# A Greasy Strand Patch with Charged Edges: Designing a Binder for a DUF1203 Domain

The binder in this post covers a patch where strands of the target place Leu31, Met33, Leu58, Pro75, Ile76 and Phe77 side by side. Charge surrounds this nonpolar center: Asp22 and Asp23 on a nearby helix, Asp36 in one loop and Arg146 in another. The target is a DUF1203 domain-containing protein, and the binder is a 71-residue helical miniprotein.

Every structure here, and every verdict on binding, is computed rather than measured, so whether any of these designs really binds is unknown.

Target sequence: MTSFRLSGLDPAPFAPLFALSDDALAQQHILRMRADSHPGYPCRVSLEDAFEGDVLLLLPFEHLPEASPYRSSGPIFVRQDAPRRVLAPGEVPPYVTRRTISLRVYDDAHQMIAADVVDGPSVGDALRHAFVDPHAAYIHLHNAKRGCFSCRADRIA

Starting binder sequence: PTIREIHRALFARLEGEDREEALREYPDAGKDPNTHSPEDNMVYIHKMIQLLARRGTAAAVLSAVMRRLNQ

The predicted pose of the binder on its target:
Amino acid sequence: MTSFRLSGLDPAPFAPLFALSDDALAQQHILRMRADSHPGYPCRVSLEDAFEGDVLLLLPFEHLPEASPYRSSGPIFVRQDAPRRVLAPGEVPPYVTRRTISLRVYDDAHQMIAADVVDGPSVGDALRHAFVDPHAAYIHLHNAKRGCFSCRADRIA
Amino acid sequence: PTIREIHRALFARLEGEDREEALREYPDAGKDPNTHSPEDNMVYIHKMIQLLARRGTAAAVLSAVMRRLNQ
């Protein structure tokens, strides 16, 4: 049975940014802020919405850096000291299930070979269905409203 | 600072045609930031920075706003 794993981003590139001044962050188009509500500040490292008072960066992130027409970047939140989340096979967290999700299926050449918009609770079934196609190399989840990158899914045998 | 405080500070700096353009594209950007989701506030902030940066740089706009809010 085809399954999947959702994974958060590696925190290593973001960790040194938290030590910078606000002026130094501004040179990189990064804002430091505190979350003032929950949910609403989805951290791309922990795959968890930050809680009120948590320190966050809002930063540009190239979620698809490959040389293809789909090369793209956009804003993400990262929480200070977030542990990287690697979920169990088939697990879909509230970070995903509470949102409407744009699924973008890519092949080994980084071309988008399928796409769909689904309610968060339906994401698990949609991922299993998409990974039946042997050309599906990885899938990106985006939050459907504003289109921001959310996380990556990989097939598990 | 919070994203809502940053929104207020940026919107207060917009004047004239830049303010009109922001409100034309995002009519709700002029409403109380407390009425918006964080995701919507993020979009409005990005647009306002873009407009303000026409006469300088985005980095300068961000530095000025953060300096004011940290006082």
């Amino acid at each position: 049975m085809t399954s999947f794993r959702l994974s958060g981003l590696d925190p290593a590139p973001f960790a040194p940014l938290f030590a910078l001044s606000d002026d130094a962050l501004a040179q990189q188009h990064i804002l430091r802020m505190r979350a003032d509500s929950h949910p609403g500040y989805p951290c791309r490292v922990s795959l968890e919405d930050a809680f009120e008072g948590d320190v966050l960066l809002l930063l540009p992130f190239e979620h698809l850096p490959e040389a293809s027409p789909y090369r793209s970047s956009g804003p993400i939140f990262v929480r200070q000291d977030a542990p990287r989340r690697v979920l169990a096979p088939g697990e879909v967290p509230p970070y995903v299930t509470r949102r409407t999700i744009s699924l973008r299926v890519y092949d080994d050449a980084h071309q988008m070979i399928a796409a769909d918009v689904v309610d968060g609770p339906s994401v698990g079934d949609a991922l299993r269905h998409a990974f039946v196609d042997p050309h599906a190399a990885y899938i990106h989840l985006h939050n459907a409203k504003r289109g921001c990158f959310s996380c990556r899914a990989d097939r598990i045998a | 600072p919070t994203i809502r405080e940053i929104h207020r500070a940026l919107f207060a700096r917009l004047e004239g045609e830049d303010r009109e353009e922001a409100l034309r594209e995002y009519p709700d950007a002029g409403k109380d930031p407390n009425t918006h989701s964080p995701e919507d506030n993020m979009v409005y902030i990005h647009k306002m920075i873009q407009l303000l940066a026409r006469r300088g740089t985005a980095a300068a706009v961000l530095s000025a706003v953060m300096r004011r809010l940290n006082q």

In the starting model, binder helices 1 and 3 cover the strands, while helix 4 runs along Asp22, Asp23, Ala26 and Leu31. Each trial changes one or two binder residues in the reference, the best design so far. A variant becomes the new reference only if it is predicted to bind better.

## 1. p.Tyr26Phe/p.Ile45Gln

Binder Tyr26, in a loop, makes slight contact with target Arg146. Ile45, on helix 3, just reaches target Leu31.

The p.Tyr26Phe/p.Ile45Gln variant should bind the target much less tightly than the reference, by prediction. Phe26 keeps its slight contact, and Gln45 lightly touches Leu31, Met33 and Leu58. Nearby, binder Glu39 loses its hydrogen bond to the backbone of Arg146. A polar amide facing three nonpolar side chains is a plausible cost, though the pair can't be separated.

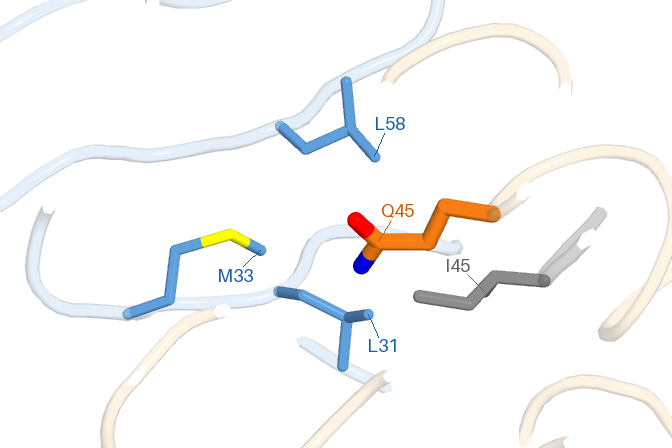
Close-up of p.Ile45Gln, with the old side chain in gray, the new one in orange and target residues Leu31, Met33 and Leu58 in blue. Each close-up shows one of several predicted models, with close polar atoms joined by dashes; the description keeps to bonds found in a majority of the models.

## 2. p.Met42Ile/p.Met66Phe

Met42, on helix 3, packs against target Leu58 and Pro75. Met66, on helix 4, lies against Asp22 and Leu31.

In the model, this variant engages the target far less strongly than the reference does. Ile42 holds Leu58 but trades Pro75 for Phe77, while Phe66 keeps both of its neighbors. Binder Ile6 even gains Leu31. The contacts don't explain so large a drop, and neither substitution can be singled out.

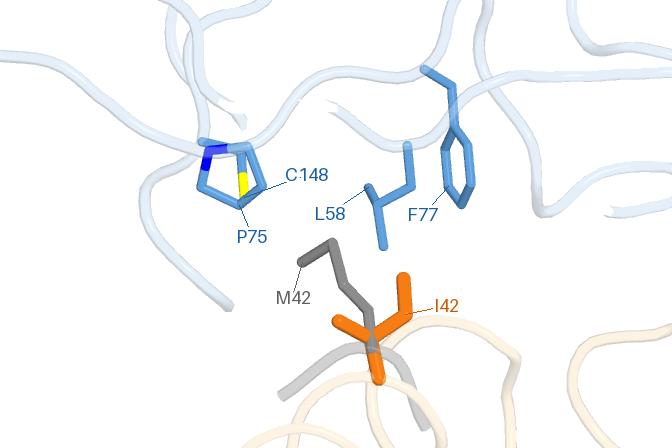
Close-up of p.Met42Ile beside target residues Leu58, Pro75, Phe77 and Cys148.

## 3. p.Leu62Lys

Leu62 sits on helix 4, packed against target Ala26, His29 and Leu31.

p.Leu62Lys appears strongly detrimental to predicted binding. Lys62 turns to Asp22, Asp23 and Ala26 and forms a salt bridge with Asp23, but gives up His29 and Leu31. Around it, Ser63 loses its hydrogen bond to Asp23, Ala59 loses Gln27 and Met66 loses Leu31. Ile3, Met42 and Ile45 pick up contacts elsewhere. One new salt bridge probably doesn't repay the lost nonpolar packing.

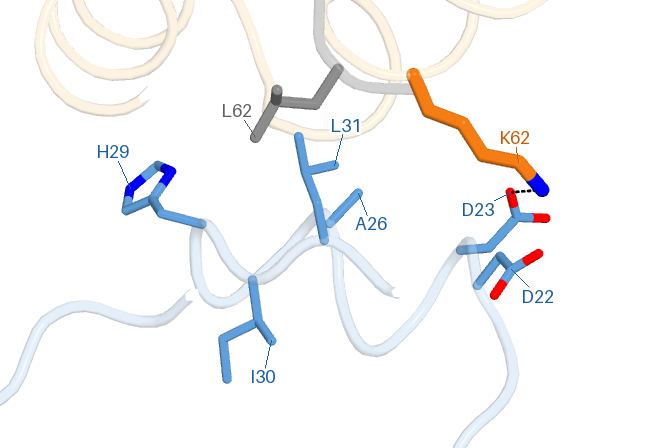
Close-up of p.Leu62Lys among target residues Asp22, Asp23, Ala26, His29, Ile30 and Leu31.

## 4. p.Pro1Trp/p.Met42Gln

Pro1, at the start of the binder, shares a backbone-to-backbone hydrogen bond with target Arg34. Met42 again covers Leu58 and Pro75.

The predicted effect of p.Pro1Trp/p.Met42Gln on binding is strongly unfavorable. The model can't place either new side chain reliably, so there are no new contacts to read. Gln42 would bring a polar group to a nonpolar spot, which may contribute, but Trp1 changed at the same time.

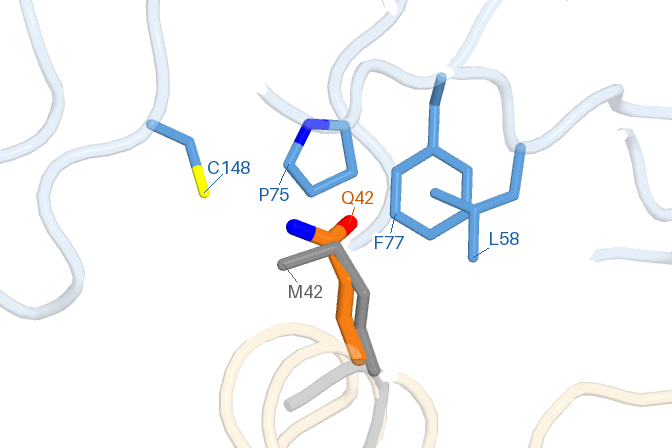
Close-up of p.Met42Gln near target residues Leu58, Pro75, Phe77 and Cys148.

## 5. p.Val43Glu/p.Met66Asp

Val43, on helix 3, rests against target Arg146, and Met66 lies against Asp22 and Leu31.

In comparison to the reference, the binder carrying p.Val43Glu/p.Met66Asp shows a large predicted loss of affinity for the target. Neither new residue settles into a dependable position. Asp66 would put a negative charge close to the target's own Asp22, a likely source of repulsion, although the share owed to Glu43 is unknown.

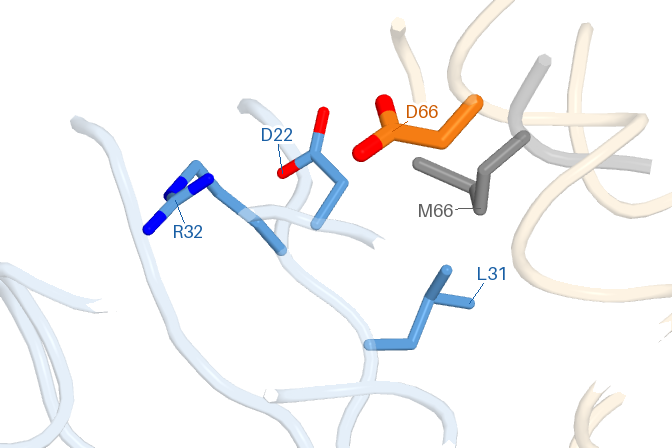
Close-up of p.Met66Asp with target residues Asp22, Leu31 and Arg32.

## 6. p.Pro38Leu/p.Leu62His

Pro38, at the helix 3 end of the interface, packs against target Gly40 and Tyr41. Leu62 contacts Ala26, His29 and Leu31.

The p.Pro38Leu/p.Leu62His variant should bind the target far less tightly than the reference, according to the prediction. Both new side chains are left without a trustworthy placement, so the contacts can't say why, or which substitution matters more.

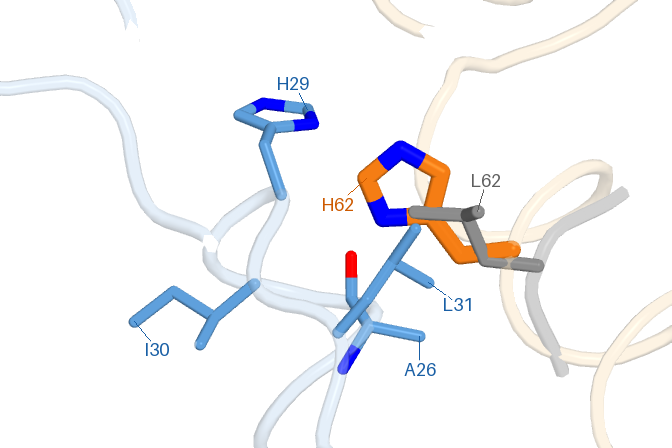
Close-up of p.Leu62His around target residues Ala26, His29, Ile30 and Leu31.

## 7. p.Ile6Leu

Ile6, on helix 1, packs against target Met33.

The modelled p.Ile6Leu variant engages the target much less strongly than the reference does. Leu6 still packs against Met33, but Glu39 loses its hydrogen bond to the backbone of Arg146. Leucine matches isoleucine in size and polarity and differs only in where it branches, so side-chain shape may matter here. The contacts alone don't account for the size of the drop.

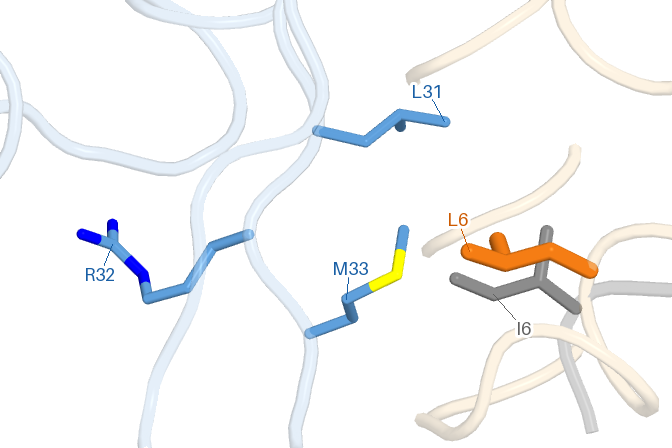
Close-up of p.Ile6Leu against target residues Leu31, Arg32 and Met33.

## 8. p.Leu62His

This substitution now stands alone, with Pro38 intact. Leu62 touches Ala26, His29 and Leu31.

On its own, p.Leu62His appears strongly detrimental to predicted binding, so it is enough to cause a large loss without the change at position 38. His62 keeps all three contacts, adds Ile30 and forms a hydrogen bond to that residue's backbone. Ile6 gains Leu31, while Glu39 loses its hydrogen bond to the Arg146 backbone. A more polar side chain may suit this partly nonpolar site poorly, even with more contacts.

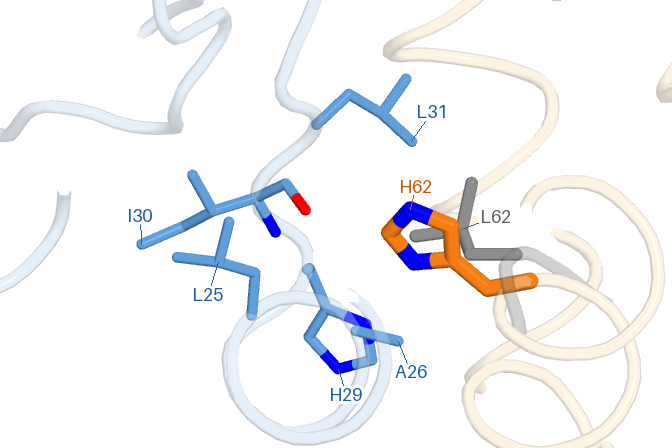
Close-up of p.Leu62His, tested alone, beside target residues Leu25, Ala26, His29, Ile30 and Leu31.

## 9. p.Ile3Val/p.Leu62Ala

Ile3, on helix 1, packs against target Met33 and Tyr41. Leu62 makes its usual three contacts.

The predicted effect of p.Ile3Val/p.Leu62Ala is strongly unfavorable. Val3 keeps both neighbors, and its backbone gains hydrogen bonds with the Arg34 backbone and with Asp36. The backbone of Arg4 also bonds to Asp36. Ala62, however, touches only Ala26, and Glu39 loses Arg146 altogether. The shorter alanine probably leaves nonpolar surface uncovered, though Val3 may share the blame.

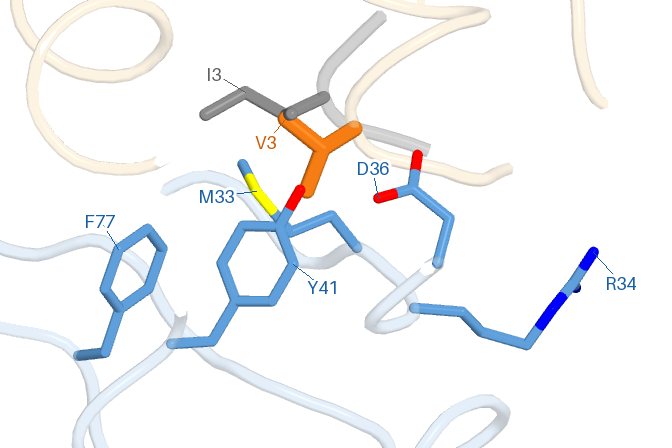
Close-up of p.Ile3Val near target residues Met33, Arg34, Asp36, Tyr41 and Phe77.

## 10. p.Asn34Ala/p.Ile49Thr

Asn34 is in a loop and Ile49 on helix 3. Neither has a steady contact with the target.

In comparison to the reference, the binder carrying p.Asn34Ala/p.Ile49Thr shows a predicted gain in affinity for the target, and it becomes the new reference. Neither new residue makes steady contact either. Elsewhere, Ile6 adds Leu31 and Leu62 lets go of Ala26. These small shifts don't explain the gain, and the two substitutions remain unseparated.

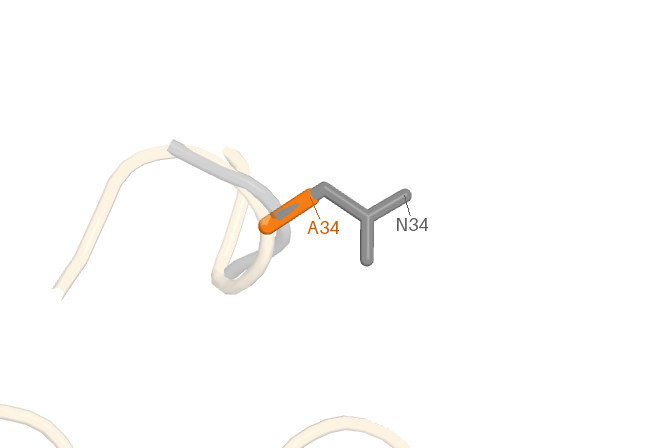
Close-up of p.Asn34Ala, where no target residue is close enough to be drawn.

## 11. p.Met42Tyr

Met42 still packs against target Leu58 and Pro75 in the new reference.

The p.Met42Tyr variant should bind the target far less tightly than the reference, as modelled. Tyr42 retains both contacts, while neighboring Glu39 loses its packing against Arg146. Tyrosine is bulkier than methionine and carries a polar hydroxyl, either of which could fit this site poorly.

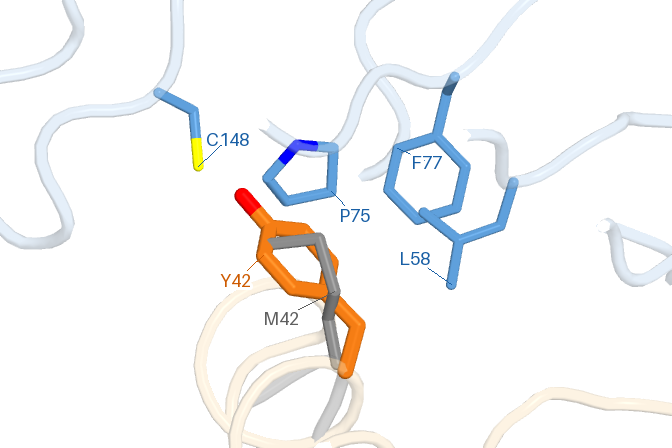
Close-up of p.Met42Tyr with target residues Leu58, Pro75, Phe77 and Cys148.

## 12. p.Glu39Asn

Glu39, on helix 3, packs against target Arg146.

The p.Glu39Asn variant is predicted to engage the target much less strongly than the reference does. Asn39 still packs against Arg146, so the contact itself survives. What disappears is a negative charge beside a positive one, the likeliest reason for the loss.

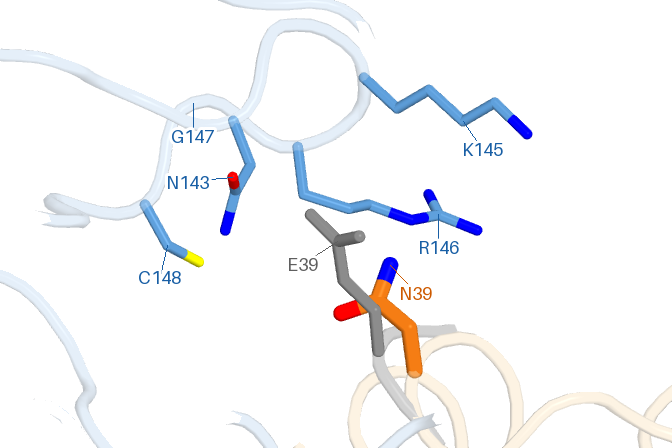
Close-up of p.Glu39Asn near target residues Asn143, Lys145, Arg146, Gly147 and Cys148.

## 13. p.Ile6Gln

In this reference, Ile6 packs against both Leu31 and Met33 of the target.

p.Ile6Gln appears strongly detrimental to predicted binding. The model gives Gln6 no reliable position, and the two contacts are no longer seen. Swapping a nonpolar side chain for a polar one beside leucine and methionine is a reasonable explanation.

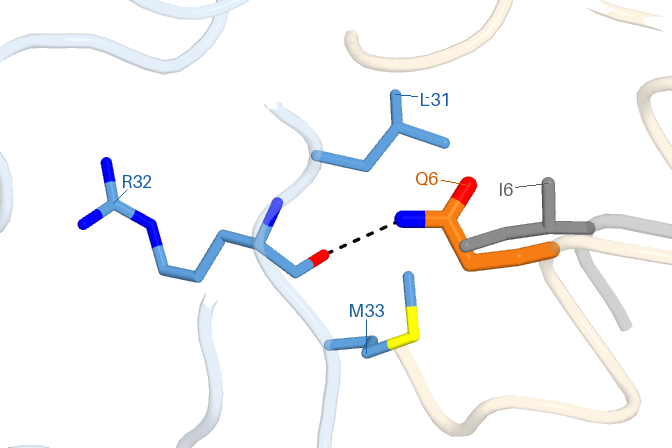
Close-up of p.Ile6Gln beside target residues Leu31, Arg32 and Met33.

## 14. p.Leu62Val

Leu62 now packs against target His29 and Leu31.

The predicted effect of p.Leu62Val on binding is unfavorable, a plain loss rather than a drastic one. Val62 touches Ala26 but neither of the old partners, while Met42 gains Phe77. Valine is nonpolar like leucine but shorter, so it probably covers less of the surface.

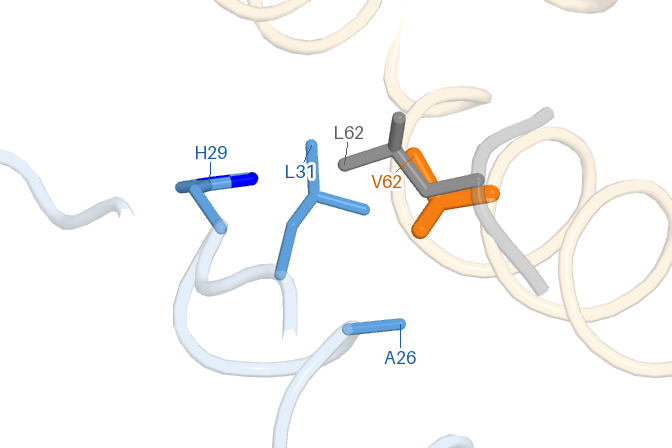
Close-up of p.Leu62Val among target residues Ala26, His29 and Leu31.

## 15. p.Asn70His

Asn70, near the end of helix 4, hydrogen-bonds to target Asp22.

In comparison to the reference, the binder carrying p.Asn70His shows a plain predicted loss of affinity for the target. His70 keeps a hydrogen bond to Asp22, so the contacts don't show what goes wrong. Histidine's larger ring may simply fit less well.

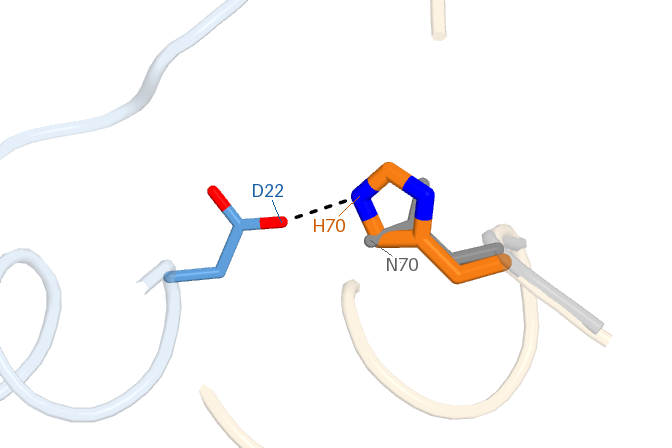
Close-up of p.Asn70His beside target residue Asp22.

## 16. p.Pro38Asp/p.Ala58Met

Pro38 packs against target Gly40 and Tyr41. Ala58, on helix 4, only grazes His29.

The p.Pro38Asp/p.Ala58Met variant should bind the target less tightly than the reference, by prediction. Asp38 forms a salt bridge with target Arg99 and packs against Gly40 and Pro42, but no longer against Tyr41. Met58 packs fully on His29. Ile3, Tyr26 and Glu39 each gain a contact too. Against all this, Asp38 sits near the target's Asp49, and that like charge may offset some of the benefit.

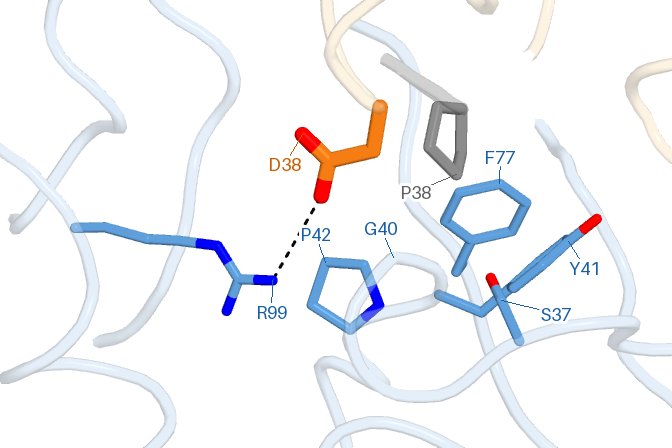
Close-up of p.Pro38Asp around target residues Ser37, Gly40, Tyr41, Pro42, Phe77 and Arg99.

## 17. p.Leu10Ile

Leu10, on helix 1, has no steady contact with the target.

The modelled p.Leu10Ile variant engages the target more strongly than the reference does, and it takes over as the reference. Ile10 itself only brushes Leu31. Farther away, Ile3 gains Phe77 and Met42 gains Ile76 and Phe77, while Arg4 stops packing on Asp36. The added nonpolar contact around Phe77 may account for the gain.

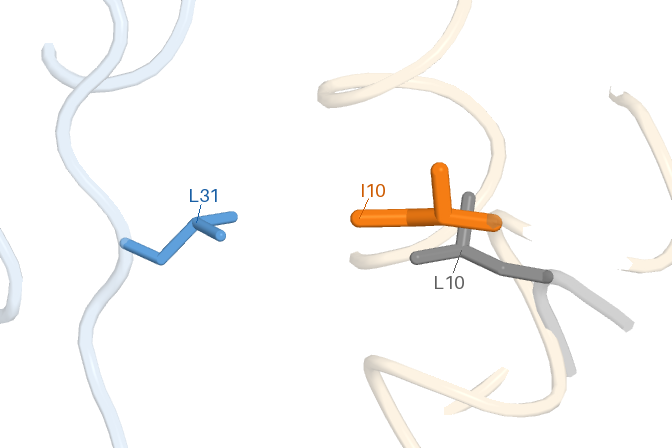
Close-up of p.Leu10Ile near target residue Leu31.

## 18. p.His46Tyr/p.Met66Ile

His46, on helix 3, packs against target Pro75, and Met66 against Asp22 and Leu31.

p.His46Tyr/p.Met66Ile appears roughly inconsequential for predicted binding, and the reference stays. Tyr46 keeps Pro75 and adds Pro60 and Gly74, while Ile66 holds both old contacts. The extra packing brings no visible benefit, and opposing effects from the two substitutions can't be ruled out.

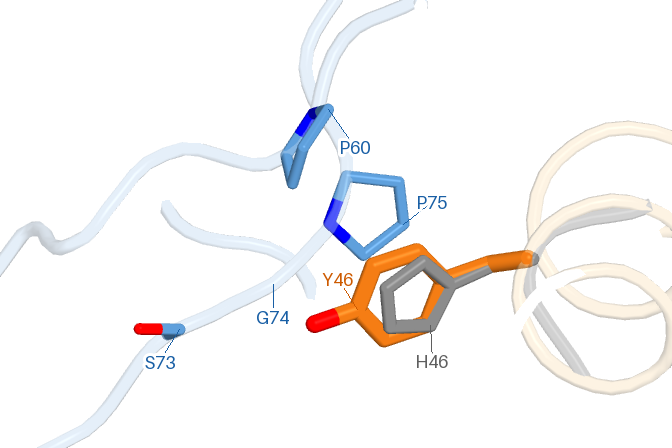
Close-up of p.His46Tyr with target residues Pro60, Ser73, Gly74 and Pro75.

## The best design

The best design overall is the variant from trial 17, which carries p.Leu10Ile/p.Asn34Ala/p.Ile49Thr relative to the start. It is predicted to bind far better than the starting design, and its modelled interface is confident.

Final binder sequence: PTIREIHRAIFARLEGEDREEALREYPDAGKDPATHSPEDNMVYIHKMTQLLARRGTAAAVLSAVMRRLNQ

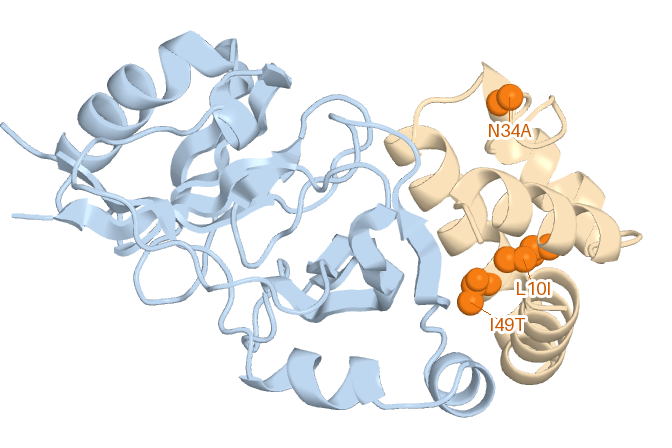
The whole final complex, with the target in pale blue, the binder in pale orange and the side chains that differ from the start as orange spheres.

## What this target wants from a binder

The predictions favor a nonpolar core on the strand patch. Position 42 is best left as methionine, which in the final model reaches Leu58, Pro75, Ile76, Phe77 and Cys148. Tyrosine fails there alone, and isoleucine and glutamine fail in pairs. Position 6 favors isoleucine over both leucine and glutamine. Position 62 favors leucine: valine, histidine and lysine each lose alone, and alanine loses in a pair. Extra contacts or a new salt bridge don't rescue that site.

Around the core, charge should complement the target. Glu39 beside Arg146 looks important, since asparagine keeps the contact but not the predicted binding. Asp40 with Arg146, Arg4 with Asp36 and Arg67 with Asp23 follow the same logic, but were never varied. Asn70 is preferred to histidine next to Asp22.

Some positions remain open. Position 66 seems to accept isoleucine, while its aspartate and phenylalanine variants lost in pairs. Proline at 38 looks preferable to leucine or aspartate, again only from paired changes.

What to avoid is polar or charged side chains facing the strand patch, and negative charge near the target's aspartates. Finally, both predicted gains come from residues with little or no direct contact, so positions just outside the interface deserve a look as well.